Scientist: The target is a LysR family transcriptional regulator from Limosilactobacillus, possibly just one domain of it. The site combines an exposed strand with a neighbouring helix and loop, and our minibinder has 63 residues.

Target sequence: MFQQMKYFIVVVDEHSFTRAAEKCNISQSAISQQIKELNQNVGTPLLKRQGRSFELTPAGKYFYRQGKTLLNQIEQVLKNTRQIADNEQEEYVLKLGYLQMFGTTEFLKAVTIFAEQYPEVKVNITSG

Starting binder: HMTKPERILKAMADIIIDVFENSDDDEEYEFVVTKKSESEWVLEIINSKGETFRVRFVVEKLQ

Predicted structure:
Amino acid sequence: MFQQMKYFIVVVDEHSFTRAAEKCNISQSAISQQIKELNQNVGTPLLKRQGRSFELTPAGKYFYRQGKTLLNQIEQVLKNTRQIADNEQEEYVLKLGYLQMFGTTEFLKAVTIFAEQYPEVKVNITSG
Amino acid sequence: HMTKPERILKAMADIIIDVFENSDDDEEYEFVVTKKSESEWVLEIINSKGETFRVRFVVEKLQ
């Protein structure tokens, strides 16, 4: 189901089964079949025909938004798992020293993003 | 090919650059990375006024 969810999100983002298949390195028929199976597993159509194209159903819109959030969480877990294995229980400190008044908000935002993506790295910040 | 400390430095630098580039301030920033070693970088962010935000990154392995 998680791989099928990823295919669905790429199809929606690309607005094209063909481009999504290319991006995912599978055939168009394969990605179409995976979306069909996803619809069956979920129990309702996530896409509907709109002329010669397709659009999200109301259920599909909900699934798309929540699915993107879940996949981001899964990717973070996988990334952290690999870093734990690579470290072999090694711990690192990233020391950041900065010297200026502009960009403090952006800098702190970046540190927050880093800390979320690399929880195994201790971050120390000093001004100066 | 990169060492673990260098991967950490690159990750932090890439995130900083992305956040500054996507800020809502209509600034075009210049970014200068000086790689002093595999465990120490300096990133300089220069705005359109020539003002510089300088960040020194040091990665150390805990004992």
């Amino acid at each position: 189901m998680f791989q099928q969810m990823k295919y669905f999100i790429v199809v929606v983002d690309e607005h094209s089964f063909t481009r999504a298949a290319e991006k995912c390195n599978i055939s168009q028929s394969a990605i179409s079949q995976q979306i069909k199976e996803l619809n069956q597993n979920v129990g309702t159509p996530l896409l509907k025909r709109q002329g010669r194209s397709f659009e999200l159903t109301p259920a599909g819109k909900y699934f798309y938004r929540q699915g993107k959030t879940l996949l981001n969480q899964i990717e973070q877990v996988l990334k952290n798992t690999r870093q734990i294995a690579d470290n072999e229980q090694e711990e690192y400190v990233l020391k950041l020293g900065y010297l200026q008044m502009f960009g403090t908000t952006e800098f702190l935002k970046a540190v927050t993003i880093f800390a979320e993506q690399y929880p195994e790295v201790k971050v120390n910040i000093t001004s100066g | 090919h990169m060492t673990k400390p260098e991967r950490i430095l690159k990750a932090m630098a890439d995130i900083i650059i992305d956040v500054f580039e996507n800020s809502d301030d209509d600034e075009e920033y210049e970014f200068v990375v000086t790689k002093k070693s595999e465990s120490e970088w300096v990133l300089e962010i220069i705005n359109s006024k020539g003002e510089t935000f300088r960040v020194r990154f040091v990665v150390e392995k805990l004992q």

How do they meet?

Colleague: All structures and binding outcomes here are computer predictions, not measurements. The binder's third strand pairs with the target's backbone between E91 and L99. Its first helix covers a largely nonpolar target surface including L94, F107, A110 and F114.

Scientist: Take R to A at position 56, F to Y at 57, E to M at 60 and K to F at 61.

Colleague: R56 pairs with target G97, F57 touches target L96, and E60 and K61 form salt bridges with target K95 and E90. Predicted binding is essentially unchanged. Both bridges go, but the backbone hydrogen bonds survive, suggesting that the pairing can manage without those charges.

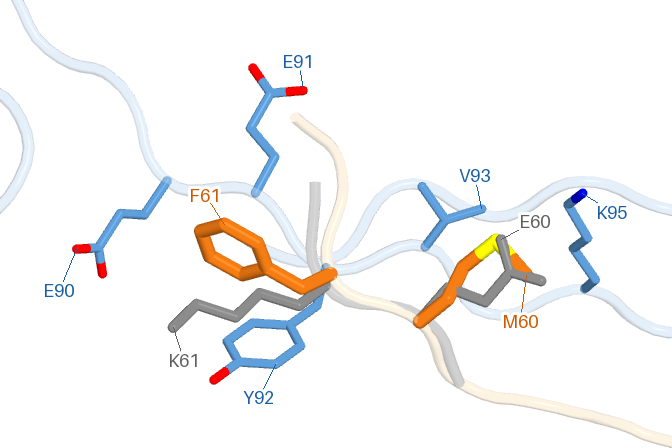
Binder E to M at 60 and K to F at 61 near target K95 and E90, with the old binder overlaid on the new pose, old side chains gray, new ones orange and target residues blue. These views use one predicted model apiece and draw its polar contacts as dashes; the text follows the consensus of the predictions, so the two can differ.

Scientist: What about F to M at position 20, F to Y at 53, F to Y at 57 and V to R at 58?

Colleague: F20 and F53 meet the target's F102 and G103, while F57 and V58 lie along its L96 and K95. Predicted affinity stays about level. M20 and Y53 touch less of the target, and R58 approaches the like-charged target K95. Y57 gains target L94, which may compensate.

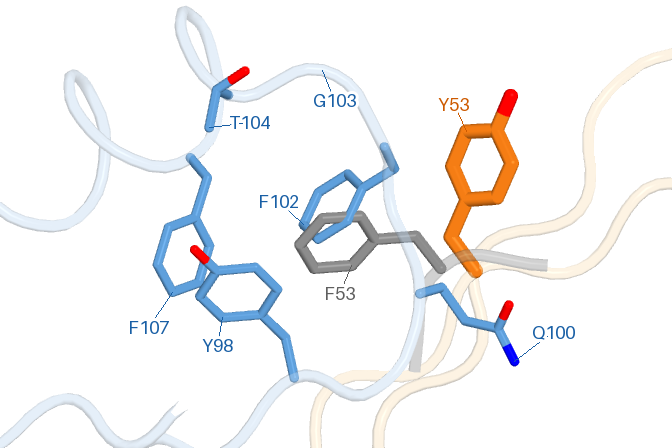
Binder F to Y at 53 beside target Y98, F102 and F107.

Scientist: And I to W at position 16, F to W at 57, V to L at 59 and E to W at 60?

Colleague: I16 touches target F107 and A110; the others contact target L96, Y92 and K95, respectively. The predicted effect is neutral. W16 reaches target L96 and V111, and W57 and L59 reach target L94. Binder I8 and M12 lose L94, however, so the bulk may merely redistribute packing.

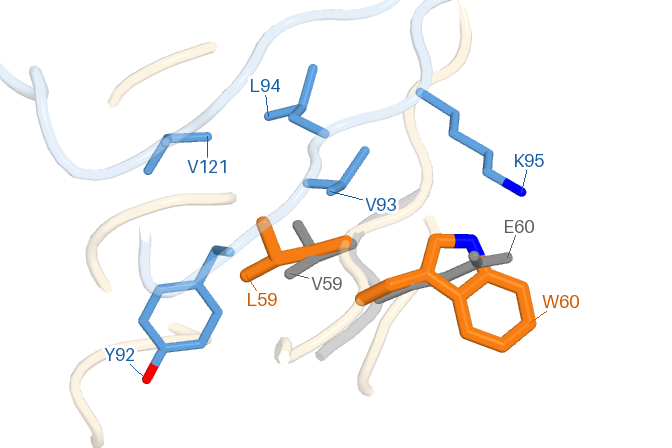
Binder E to W at 60 and V to L at 59 near target Y92, L94 and K95.

Scientist: How does the variant with I to T at position 16, K to V at 35 and T to V at 52 fare?

Colleague: I16 rests on the target helix, K35 has no lasting target contact, and T52 grazes the loop around target F102. It comes out about even in the prediction. T16 and V52 only brush the target and V35 stays clear, so a large side chain at 16 seems dispensable.

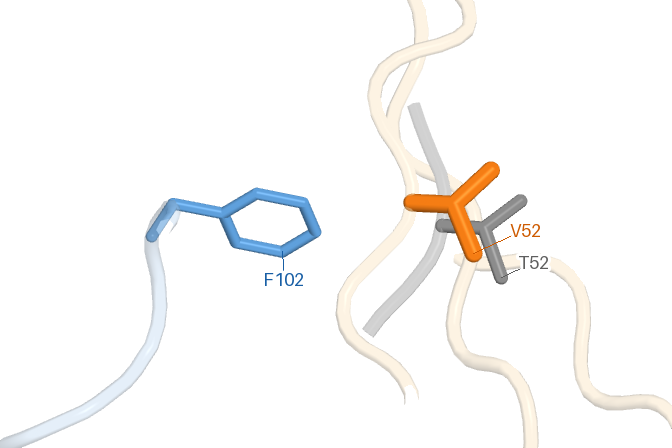
Binder T to V at 52 beside target F102.

Scientist: Consider A to G at position 11, F to M at 53 and V to Q at 59.

Colleague: A11 sits against target F114 and Y118, F53 spans the target's loop, and V59 touches target Y92. Predicted binding holds steady. G11 makes only faint contact, but M53 retains target F102 and F107 and Q59 retains Y92, which may be enough.

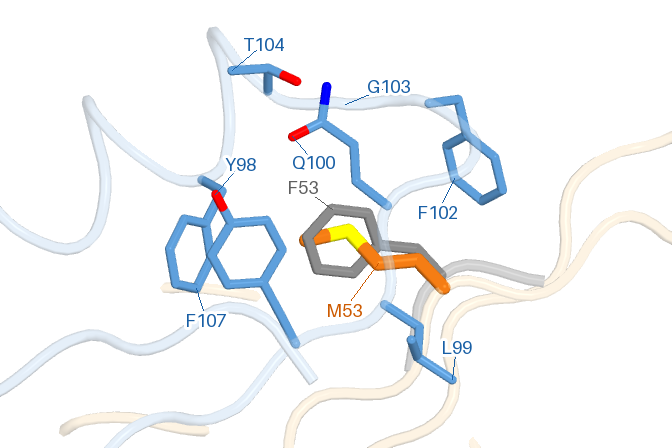
Binder F to M at 53 among target Y98, F102 and F107.

Scientist: What follows from F to S at position 20, E to M at 51, V to W at 58 and E to K at 60?

Colleague: F20 and E51 touch target F102, while V58 and E60 pair with target K95 and V93. There is no clear shift in predicted affinity. Contacts with F102 thin out and the salt bridge to K95 disappears. W58 now leans on K95, and the intact backbone pairing plausibly cushions the losses.

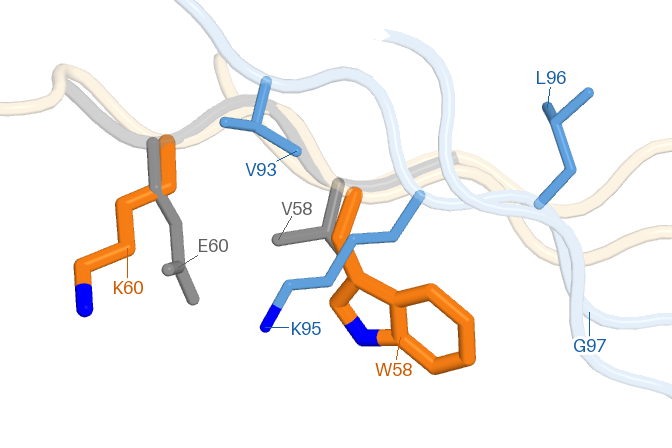
Binder E to K at 60 and V to W at 58 along target V93 and K95.

Scientist: Suppose the mutations are A to Y at position 11, V to W at 59 and K to Y at 61.

Colleague: A11 faces target F114 and Y118, V59 and K61 share target Y92, and K61 bridges to target E90. This variant comes out far behind in the prediction. No reliable bound arrangement emerges, so contacts cannot explain it. Tyrosine may overcrowd alanine's space, but the other rings could contribute.

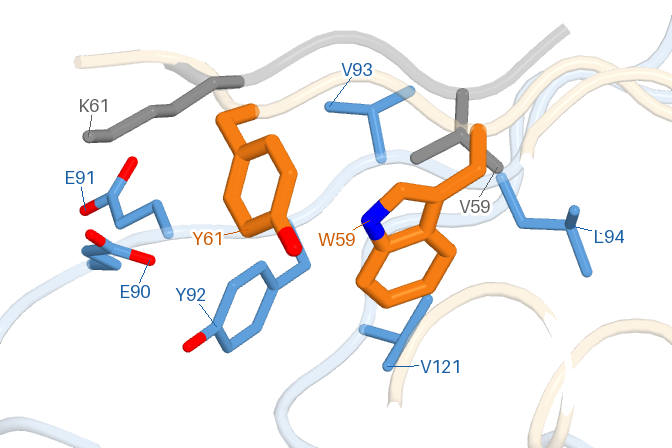
Binder K to Y at 61 and V to W at 59 with target E90, Y92 and L94.

Scientist: How about E to F at position 51, R to S at 56 and F to Q at 57?

Colleague: Those residues meet target F102, G97 and L96, respectively. Predicted binding is about the same. Each replacement keeps its partner, and S56 adds a side-chain hydrogen bond to G97's backbone. Position 57 apparently needs no aromatic ring.

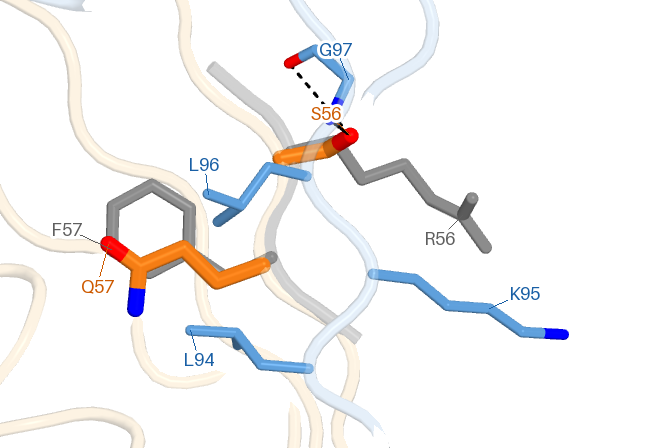
Binder R to S at 56 and F to Q at 57 beside target L96 and G97.

Scientist: What happens with I to Y at position 15, T to V at 52, F to I at 57 and L to I at 62?

Colleague: I15 touches target A110, I113 and F114. T52 skims the target's loop, F57 meets its L96, and L62 its E91 and V93. Predicted affinity is lower. Y15 keeps the same partners and I62 gains target Y92 and K122, but binder I8 loses target L94 and V121. Perhaps the larger tyrosine shifts the binder helix.

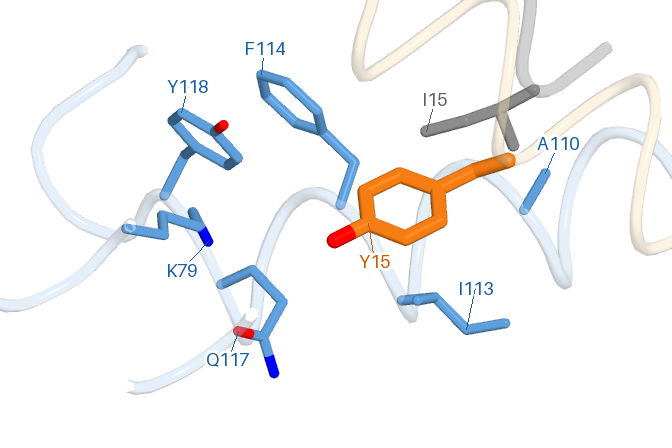
Binder I to Y at 15 near target A110, I113 and F114.

Scientist: And I to S at position 8, I to N at 15, F to Y at 20 and L to I at 62?

Colleague: I8 nestles among target Y92, L94, F114 and V121. I15 lies on the target's helix, F20 by its loop, and L62 against its E91 and V93. The predicted effect is negative. N15 hydrogen-bonds to target Q117, Y20 bonds to the loop's backbone, and I62 adds Y92. But S8 retains only F114, and leaving that hydrophobic patch unfilled may outweigh the gains.

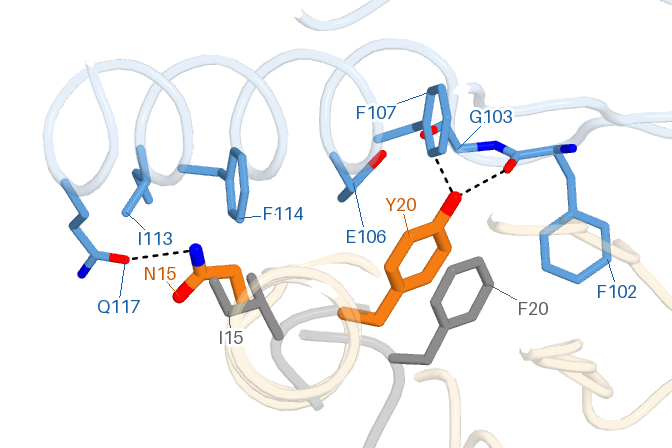
Binder F to Y at 20 and I to N at 15 with target F102, G103 and Q117.

Scientist: What about T to V at position 52, R to T at 54 and V to I at 55?

Colleague: T52 grazes the target's loop, R54 pairs with its L99, and V55 touches its L96 and F107. Predicted binding is improved, making this the best design so far, and all three mutations carry forward. V52 still only skims the loop and I55 keeps just F107, so the contacts offer little explanation. Valine, threonine and isoleucine all favor strands, and might steady this one.

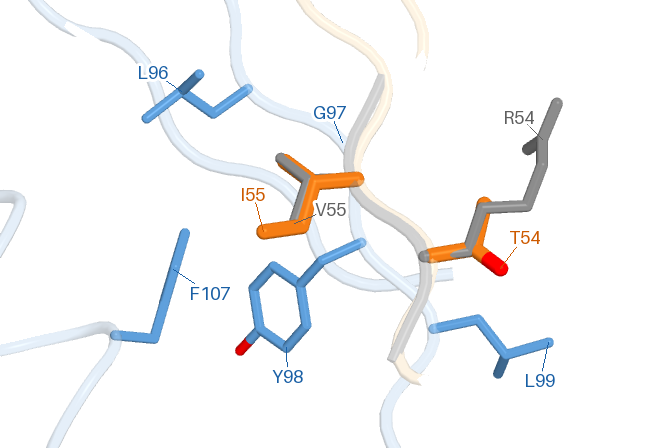
Binder V to I at 55 and R to T at 54 near target L96, L99 and F107, with the old binder overlaid on the new pose.

Scientist: From there, take L to M at position 9, I to Q at 15, I to T at 16 and L to I at 62.

Colleague: L9 brushes target L94, I15 and I16 share target A110, and L62 contacts target E91. The variant comes out ahead in the prediction and becomes the best design so far, with all four mutations retained. M9 and T16 make light contact, and Q15 keeps target A110 and I113. I62 adds target Y92, V93 and K122, while binder F20 gains target F107 and binder F53 gains target M101 and G103. The combination may seat the binder better; I62 also appears in two variants that fall behind, so it cannot take sole credit.

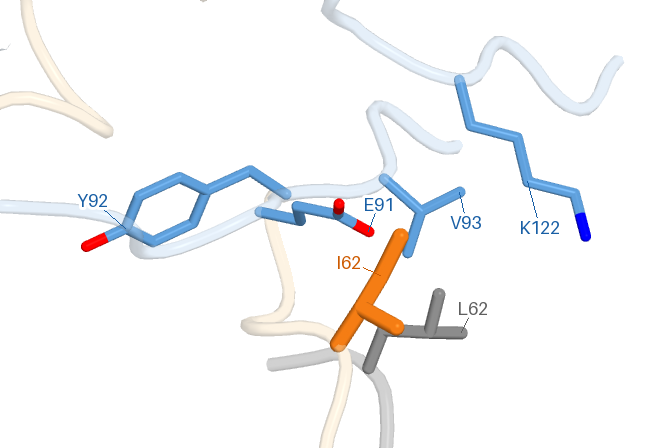
Binder L to I at 62 among target E91, Y92, V93 and K122.

Scientist: How do R to E at position 7, T to S at 16 and I to L at 55 compare?

Colleague: R7 has no persistent target partner, T16 grazes target F107 and A110, and I55 touches F107. Predicted affinity is much lower. E7 gains a salt bridge with target K79 and L55 keeps F107, but binder F20 loses F107 and binder F53 loses target M101. Removing the branching next to the backbone at 16 and 55 may loosen that packing.

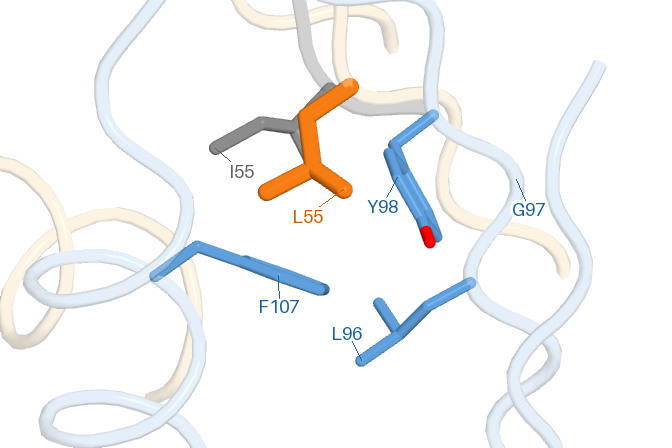
Binder I to L at 55 near target L96, Y98 and F107.

Scientist: And M to L at position 12, E to P at 51 and I to L at 62?

Colleague: M12 sits among target L94, L96, A110, V111 and F114. E51 touches target F102, and I62 reaches target K122. The predicted effect is strongly negative. L12 keeps the same neighbours, while P51 loses F102 and L62 loses K122. Proline may distort the strand, or leucine may fit less well than flexible methionine; neither is isolated here.

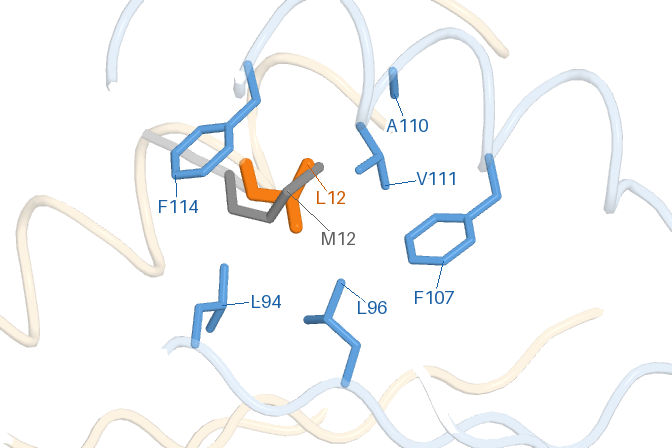
Binder M to L at 12 among target L94, L96, V111 and F114.

Scientist: What comes of S to H at position 23, F to M at 53 and K to D at 61?

Colleague: S23 brushes target E106, F53 covers the loop around target M101, and K61 bridges to target E90. Predicted binding is reduced. H23 gains a hydrogen bond to E106, but M53 loses M101 and D61 loses the bridge. Earlier variants tolerate M53 or an uncharged residue at 61, so a negative charge near E90 is a plausible cause.

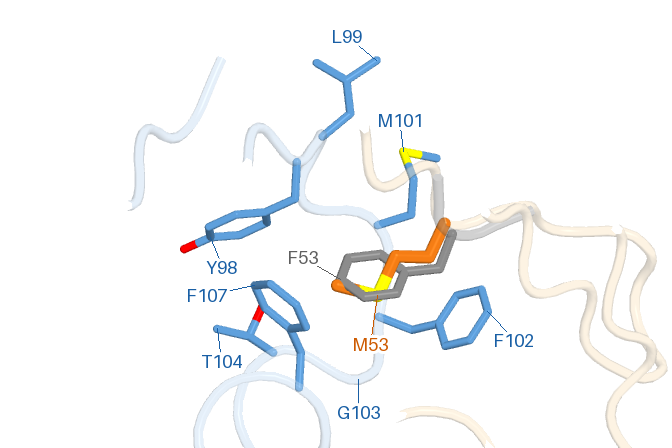
Binder F to M at 53 beside target Y98, M101, F102 and F107.

Scientist: Consider P to Y at position 5, I to V at 8 and R to Y at 56.

Colleague: P5 and I8 both touch target Y92, and R56 pairs with target G97. In the prediction, this comes out far behind the best design so far. Y5 keeps Y92 and Y56 rests against G97, but V8 no longer reaches Y92. That echoes the loss with serine at 8, though replacing proline could also alter the helix's start.

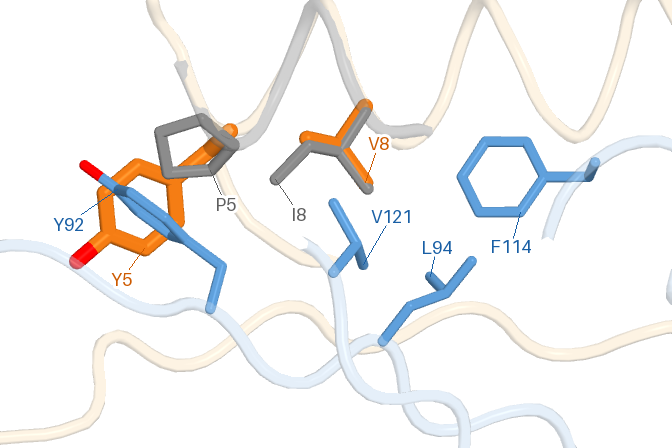
Binder I to V at 8 and P to Y at 5 near target Y92, L94 and V121.

Scientist: Which design is best overall?

Colleague: The one carrying M9, Q15, T16, V52, T54, I55 and I62. Its predicted affinity is far higher than the starting design's, and its interface is modelled with confidence.

Final binder: HMTKPERIMKAMADQTIDVFENSDDDEEYEFVVTKKSESEWVLEIINSKGEVFTIRFVVEKIQ

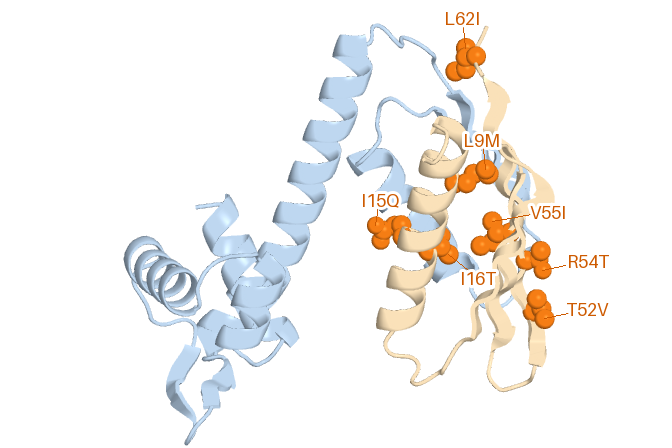
The final complex, with the target pale blue, the binder pale orange and side chains that differ from the start as orange spheres.

Scientist: So what does this target want from a binder?

Colleague: The predictions favor backbone pairing along the target's exposed strand, where binder positions 56 to 60 accept varied side chains. Beside it, they favor a helix with hydrophobic I8 and M12 against target L94 and its neighbours, and a small residue at 11. Polar Q15 and T16 fit alongside the target helix. The best combination also puts F20, F53 and I55 on target F107, with branched I62 beside target Y92 and K122.

Because the mutations come in groups, individual preferences remain inferences. Still, the predictions argue against shortening position 8, crowding 11 or 15 with aromatic rings, putting proline in the pairing strand, or placing an acid at 61. They favor preserving the hydrophobic fit over simply adding bulk, hydrogen bonds or salt bridges.